# What does this patch of 2-keto-4-pentenoate hydratase ask of a small binder?

The patch in question, on 2-keto-4-pentenoate hydratase from Actinophytocola, is a short helix with loops on either side. An exposed tryptophan sits in the middle, small greasy residues lie to one side, and acidic and basic residues are scattered around the edge. The binder is an 82-residue helical miniprotein. All the structures here, and every verdict on binding, come from a prediction model's view of the interface; none of it has been measured.

Target sequence: MTAARFSPGALVEGPAAASIAFVLGSDVDGGTVWDVLAATRALCPVIVTGDRHVLGSPVPVPPVDLRLLGVVLERGGEVVATAAGAAQGHPAAAVAALGPLRAGEIVVTGPLASVGEVRSGDVLVASVGRLGSVEAAVV

Starting binder: LEELLNELGDEFLSNLPPRILKSFLKNFRKFVRKKSGGKPLSLGEELDILEEFYKKFAKKHPEYFSEEEFKRLEEFVEKKRN

In the starting model, the binder's first two helices and the loop between them do the work. Leu21 and Leu25 pack on the target's Trp34, Pro18 sits on Ala38 and Val61, and Ser14 and Asn15 touch the Val64 and Asp65 loop. Two salt bridges flank this core: binder Asp10 with target Arg67, and binder Arg29 with target Asp35. Each round below changes the current lead, which is replaced only when a variant comes out ahead.

## 1. Gly9Phe + Ser14Gln

This pair of substitutions comes out behind in the prediction, so the starting design stays the lead. Gly9, on helix 1, only grazes Trp34, while Ser14, in the loop, packs on Trp34 and Asp65 and hydrogen-bonds to Asp65. The model places neither new side chain reliably. Both are much larger than what they replace, so crowding is a plausible cause, but the two effects can't be separated.

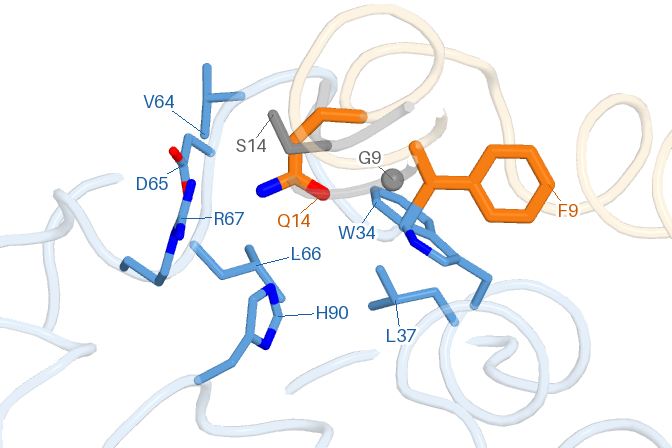
Close-up of Gly9Phe and Ser14Gln, with the old side chains in gray, the new ones in orange and target residues including Trp34, Asp65 and Arg67 in blue. These views use one predicted model apiece and draw its polar contacts as dashes; the description keeps to bonds found in a majority of the models.

## 2. Leu5Ile

With this single substitution on helix 1, the modelled interaction gets stronger, and Ile5 is carried forward. Leu5 has only a light touch on Trp34; Ile5 keeps that and adds an equally light one on Thr32. Nearby, the backbone of binder Asn6 gains a hydrogen bond to Trp34. The side chains are equally greasy and differ only in shape, so the benefit may come from a small resettling of the helix.

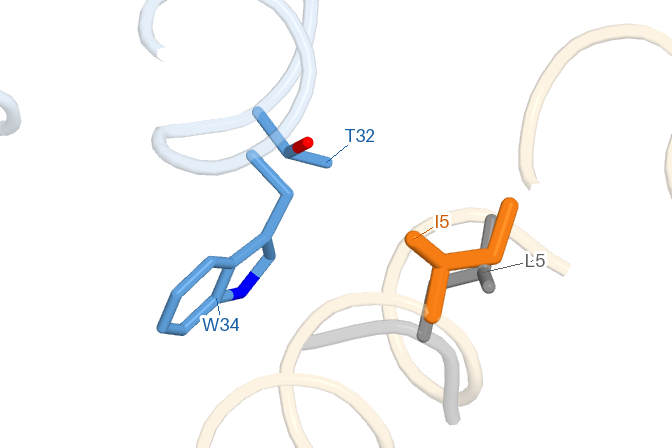
Close-up of Leu5Ile beside target residues Thr32 and Trp34.

## 3. Leu13Phe

Here too the prediction improves, and Phe13 joins the current lead. Leu13, in the loop after helix 1, makes slight contact with Trp34, whereas Phe13 packs firmly against it. There is a price: Ser14 no longer packs on Trp34, and Asn15 loses a hydrogen bond to the backbone of Asp65. The likely reason for the net gain is that a flat aromatic ring suits an exposed tryptophan better than leucine does.

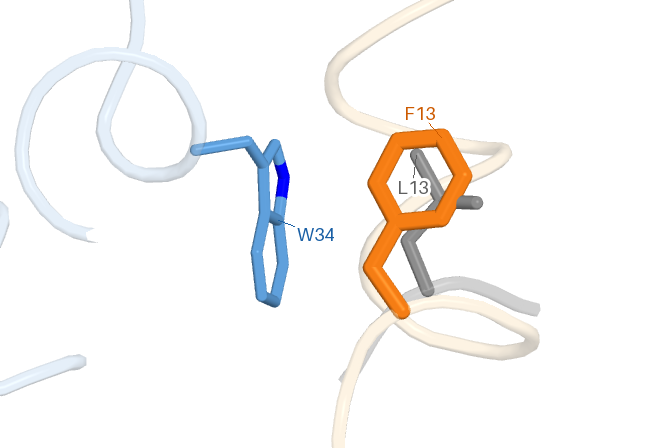
Close-up of Leu13Phe beside target residue Trp34.

## 4. Asp10Gly + Phe13Tyr + Leu25Phe

The predicted binding falls sharply with these three together, and the lead is unchanged. Before the change, Asp10 holds its salt bridge to Arg67, Phe13 packs on Trp34, and Leu25 packs on Trp34 and Asp35. The model gives no dependable position for any of the replacements. Glycine has no side chain with which to pair with Arg67, which probably hurts, but the round can't divide the blame among the three.

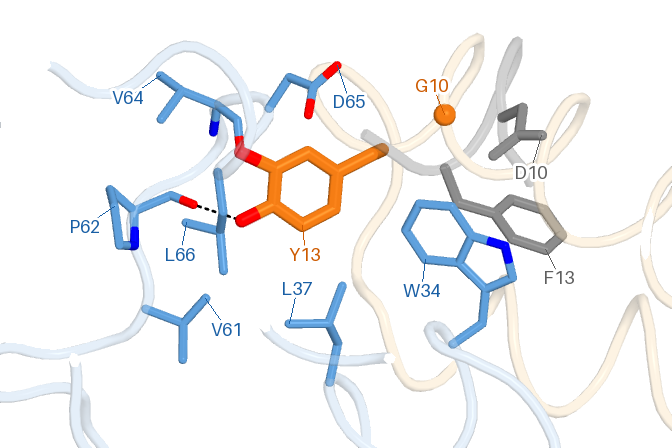
Close-up of Asp10Gly and Phe13Tyr, with target residues including Trp34, Val64 and Asp65.

## 5. Ser14Pro + Leu21Tyr + Arg29Asp

This trio also comes out far behind in the prediction, and none of it is kept. In the lead, Ser14 packs on Asp65, Leu21 covers Trp34, Leu37 and Ala38, and Arg29 forms its salt bridge with target Asp35. Again the new contacts can't be modelled with confidence. Arg29Asp sets an acid where a base had faced an acid, so repulsion is a reasonable suspect, though the other two changes may matter as much.

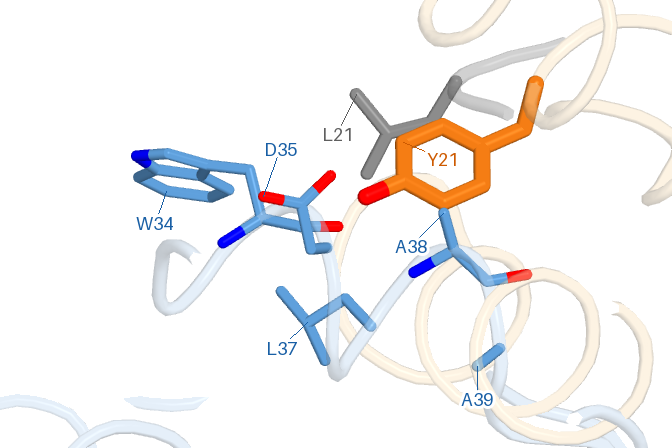
Close-up of Leu21Tyr, the variant laid onto the earlier design's pose, with target residues Trp34, Asp35, Leu37, Ala38 and Ala39.

## 6. Pro18Thr

The prediction hardly moves, so the lead stays as it is. Pro18 opens helix 2 and packs on Ala38 and Val61; Thr18 keeps the Val61 contact and loses the one with Ala38. Threonine is also small, and uncharged, which may be why the site tolerates it.

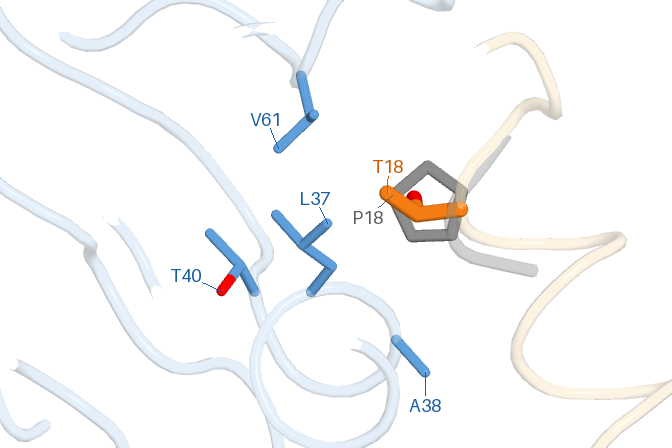
Close-up of Pro18Thr beside target residues Leu37, Ala38, Thr40 and Val61.

## 7. Phe13Trp + Pro18Phe

Together these two larger aromatics make the modelled interaction much weaker, and Phe13 and Pro18 remain. Trp13 still packs on the target's Trp34. Phe18 holds Val61 but trades Ala38 for Leu37. Around them, Leu21 loses its packing on Leu37 and Lys22 loses a hydrogen bond to Ser26, while Ile5 now packs on Thr32. The added bulk probably disturbs the neighbors, but which substitution does more harm is left open.

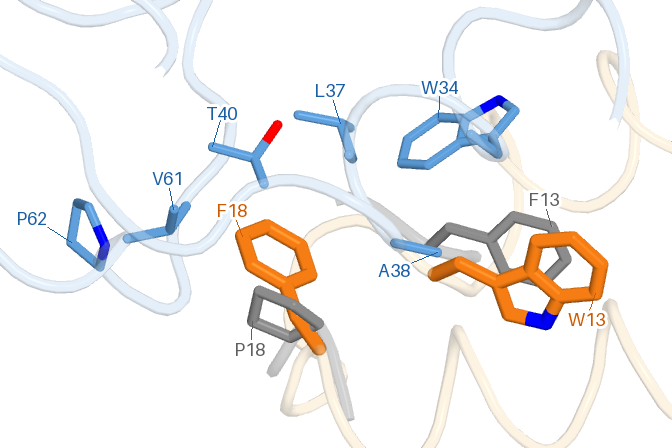
Close-up of Phe13Trp and Pro18Phe, with target residues including Trp34, Leu37, Ala38 and Val61.

## 8. Asp10Thr

On its own, this substitution weakens the predicted binding, and Asp10 stays. The aspartate's salt bridge with target Arg67 disappears, leaving Thr10 with faint contacts to Trp34 and Arg67. Threonine carries no charge, so it can't replace that pairing, and this is the simplest explanation for the loss.

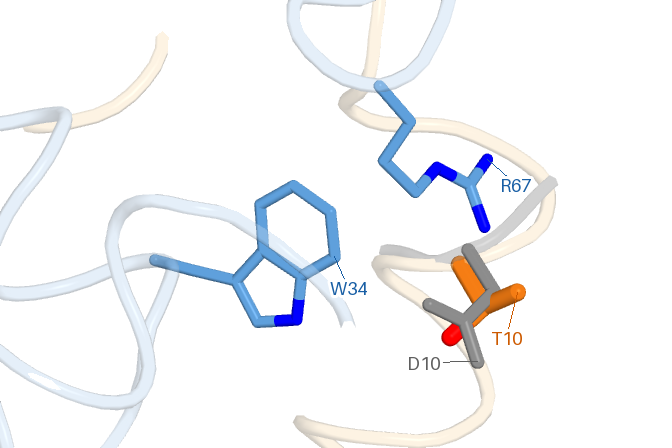
Close-up of Asp10Thr beside target residues Trp34 and Arg67.

## 9. Arg29His

Histidine at this helix 2 position comes out behind in the prediction, so Arg29 is retained. The contact list looks busy all the same: His29 hydrogen-bonds to target Asp35 and to the backbone of target Asp29, and packs on both. Glu2 moves away from Asp35 and hydrogen-bonds to the backbone of Gly31. Against that, the Arg29 salt bridge is gone, Pro18 loses Ala38, and Leu21 loses Trp34. Histidine is a less dependable positive charge than arginine, which may explain part of the drop.

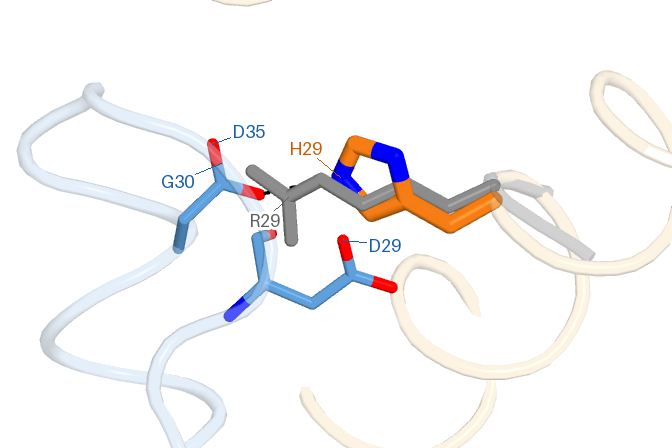
Close-up of Arg29His, the old binder laid onto the new pose, with target residues Asp29, Gly30 and Asp35.

## 10. Pro18Tyr

The modelled interaction gets weaker with tyrosine at the start of helix 2, and the lead keeps its proline. Tyr18 still packs on Ala38 but gives up Val61, and Lys22, one turn further along, loses its hydrogen bond to Ser26. Tyrosine is far larger than proline or threonine, so size is the likely difficulty.

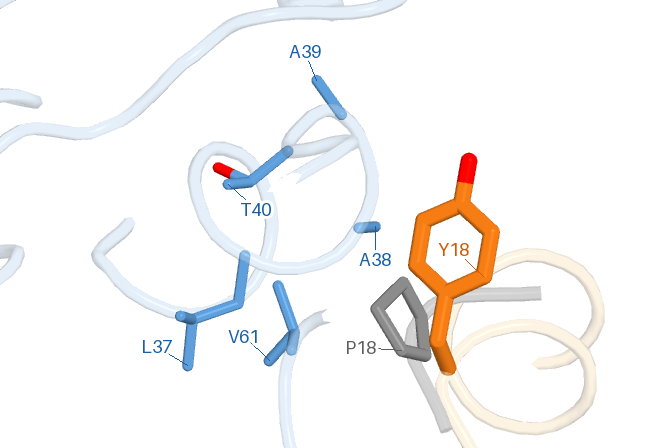
Close-up of Pro18Tyr, with target residues including Leu37, Ala38 and Val61.

## 11. Lys22Glu

This one reversal of charge costs a great deal of predicted binding, and it is not adopted. Lys22 hydrogen-bonds to Ser26 and packs on Ala38; the model offers no trustworthy placement for Glu22. The target has acidic residues in this region, Asp29 and Asp35 among them, so a negative charge may simply be unwelcome here.

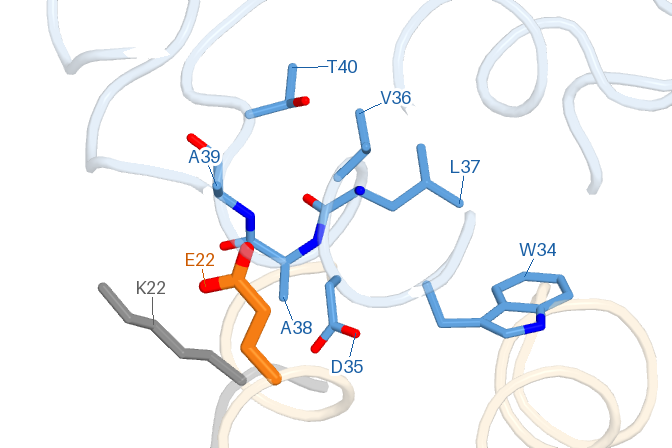
Close-up of Lys22Glu, the variant laid onto the earlier design's pose, with target residues including Trp34, Asp35 and Ala38.

## 12. Phe13Leu + Ser36Ala

The pair comes out behind in the prediction, leaving the lead in place. Leu13 falls back to a slight touch on Trp34, and the Asn6 backbone loses its hydrogen bond to that same tryptophan, although Ser14 packs on it again. Ser36 has no steady contact with the target before or after the change. Losing the aromatic ring at position 13 is the likelier cause, in keeping with round 3, but Ser36Ala isn't tested alone.

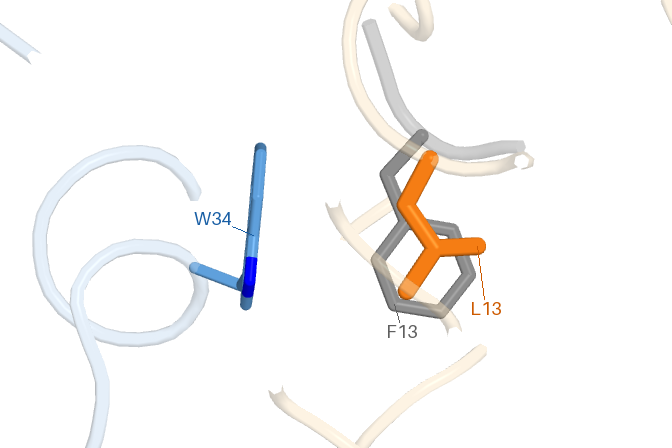
Close-up of Phe13Leu beside target residue Trp34.

## 13. Asp10Glu + Asn15Phe

These two substitutions bring a stronger modelled interaction, and both enter the current lead. Glu10 keeps the salt bridge with Arg67 and also packs on Trp34. Phe15, in the loop, packs on Val64, where Asn15 makes only marginal contact with Pro63 and Val64. Lys22 picks up a salt bridge with target Asp29. A longer acid and a greasier loop residue both fit these surroundings, but their shares of the gain are unknown.

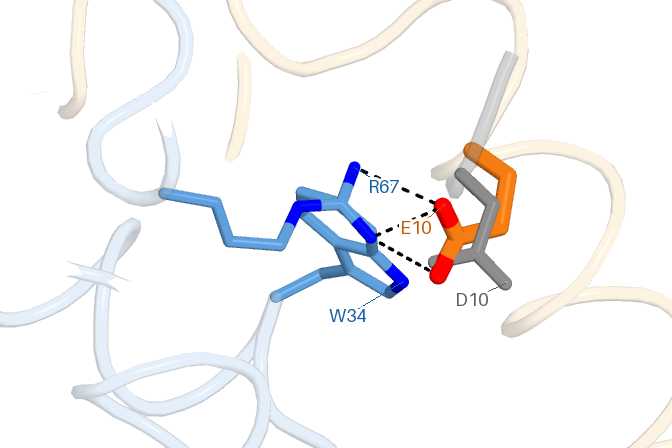
Close-up of Asp10Glu beside target residues Trp34 and Arg67.

## 14. Glu10Lys

The predicted binding drops steeply, so Glu10 stays. In the lead it packs on Trp34 and pairs with Arg67; for Lys10 there is no reliable modelled contact. Lysine brings a positive charge to a spot facing a positive arginine, so the probable cause is attraction turned into repulsion.

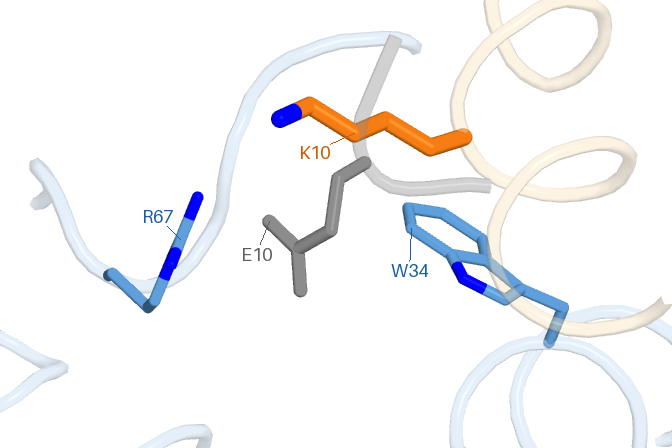
Close-up of Glu10Lys beside target residues Trp34 and Arg67.

## 15. Asn6Asp + Ser14Lys

This combination comes out ahead in the prediction, and the lead now carries both. Asp6 keeps Asn6's packing on Thr32 and its backbone hydrogen bond to Trp34, and adds another hydrogen bond to Trp34. Lys14 swaps Ser14's packing on Asp65 for packing on Trp34, despite lying near the like-charged Arg67. Arg29 gains a hydrogen bond to the backbone of target Asp29, while Lys22 loses its salt bridge there. The extra contacts with Trp34 may account for the gain, but the round doesn't say which substitution matters more.

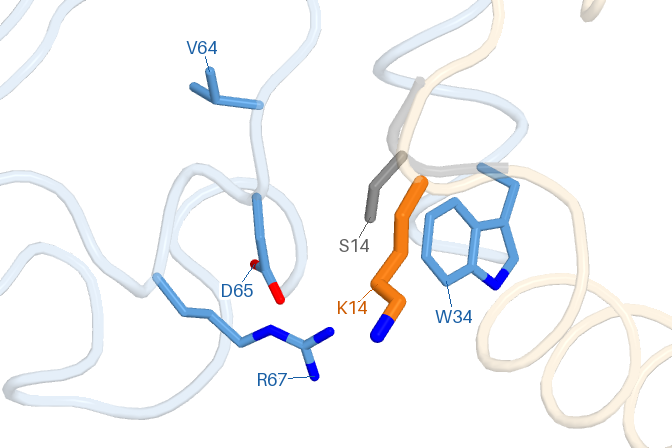
Close-up of Ser14Lys beside target residues Trp34, Val64, Asp65 and Arg67.

## 16. Lys39Arg + Tyr54Phe + Glu69Asp

The modelled interaction gets stronger again, and all three substitutions are kept. Yet none of these positions, in a loop, helix 3 and helix 4, has a steady contact with the target before or after. All three changes are conservative, and the contacts don't explain the improvement.

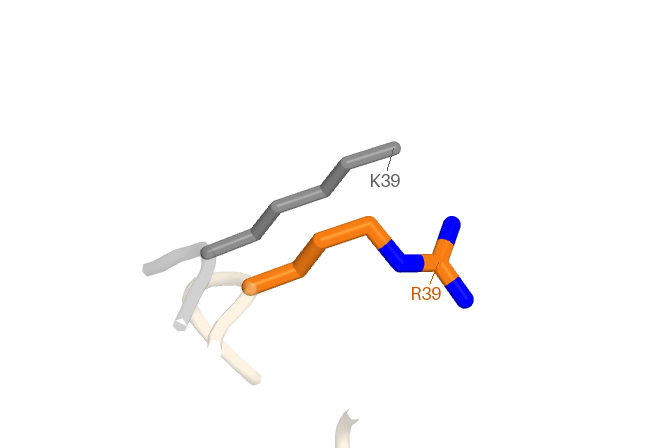
Close-up of Lys39Arg, where no target residue is close enough to be drawn.

## 17. Leu25Val + Asp48Glu + Glu78Asp

This set falls far behind in the prediction, and the lead is unchanged. Leu25 packs on Trp34 and Asp35, whereas Val25 leaves only weak contacts with Asp35 and Ala38. Positions 48 and 78 have no steady contact with the target either way. The shorter valine probably fails to reach Trp34, which makes it the main suspect, though not a proven one.

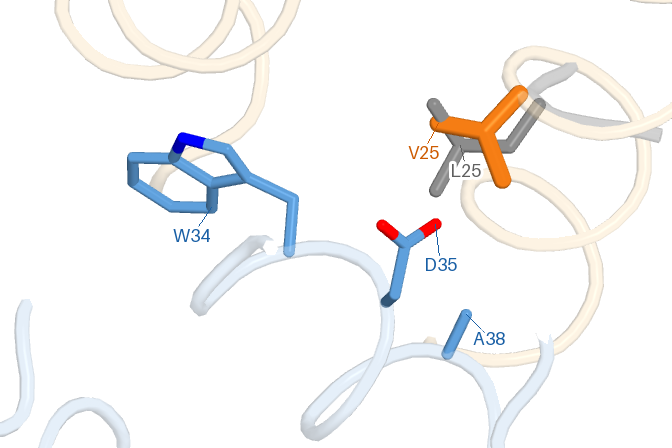
Close-up of Leu25Val beside target residues Trp34, Asp35 and Ala38.

## 18. Pro18Lys

Lysine at this position makes the predicted binding much weaker, and proline holds its place. Lys18 packs on Ala38 and hydrogen-bonds to the backbone of Thr40, but it loses Val61. Glu2 gains packing on Thr32, which doesn't make up for it. A charged side chain is a poor match for a site lined by alanine and valine, and that is the likely reason.

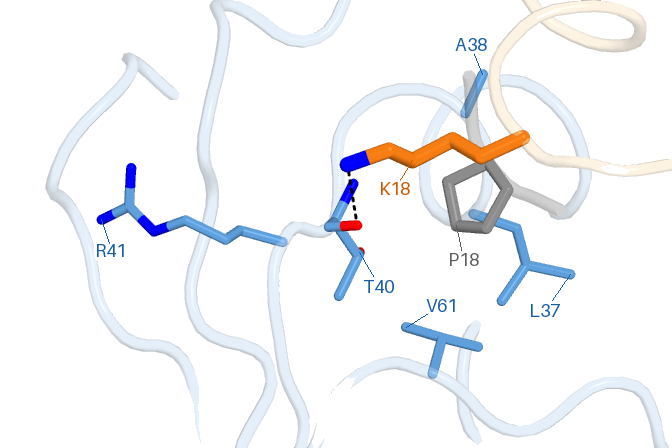
Close-up of Pro18Lys, with target residues including Ala38, Thr40 and Val61.

## The final design and what this target wants

The overall best is the lead from round 16, which the prediction places far ahead of the starting design.

Final binder: LEELIDELGEEFFKFLPPRILKSFLKNFRKFVRKKSGGRPLSLGEELDILEEFFKKFAKKHPEYFSEEDFKRLEEFVEKKRN

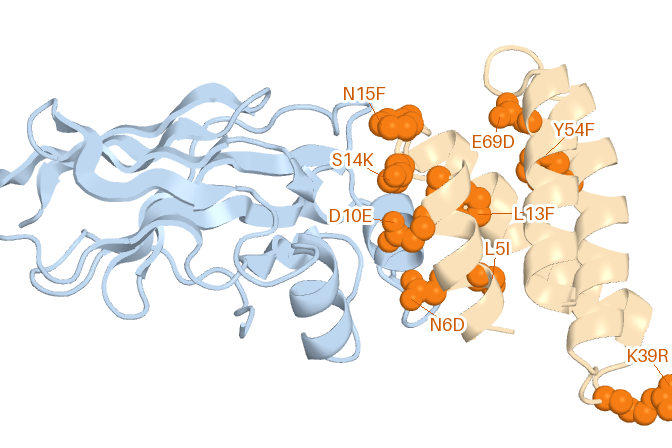
The whole final complex, with the target in pale blue, the binder in pale orange and the side chains that differ from the start as orange spheres.

The predictions favor building around the target's Trp34. Position 13 does best with phenylalanine: leucine gives less contact, and tyrosine and tryptophan appear only in combinations that do badly. Leucine is the safest choice at 21 and 25, though every alternative there was tried alongside other changes. Isoleucine at 5 is a small change that helps by itself.

Charge should complement the target. Position 10 needs an acid facing Arg67; threonine loses ground and lysine loses far more. Position 29 favors arginine facing Asp35, with histidine a weaker stand-in. Position 22 favors lysine, and glutamate is best avoided. Lysine at 14 shows that a like charge near Arg67 can be tolerated, at least alongside Asp6.

Position 18 wants something small and uncharged: proline and threonine are about equal, while tyrosine and lysine do worse. Phenylalanine at 15 suits Val64 in the model, though its benefit is never separated from that of Glu10. Finally, substitutions far from the interface can shift the prediction for reasons the contacts don't reveal, so the gain from round 16 is better treated as an observation than as a rule.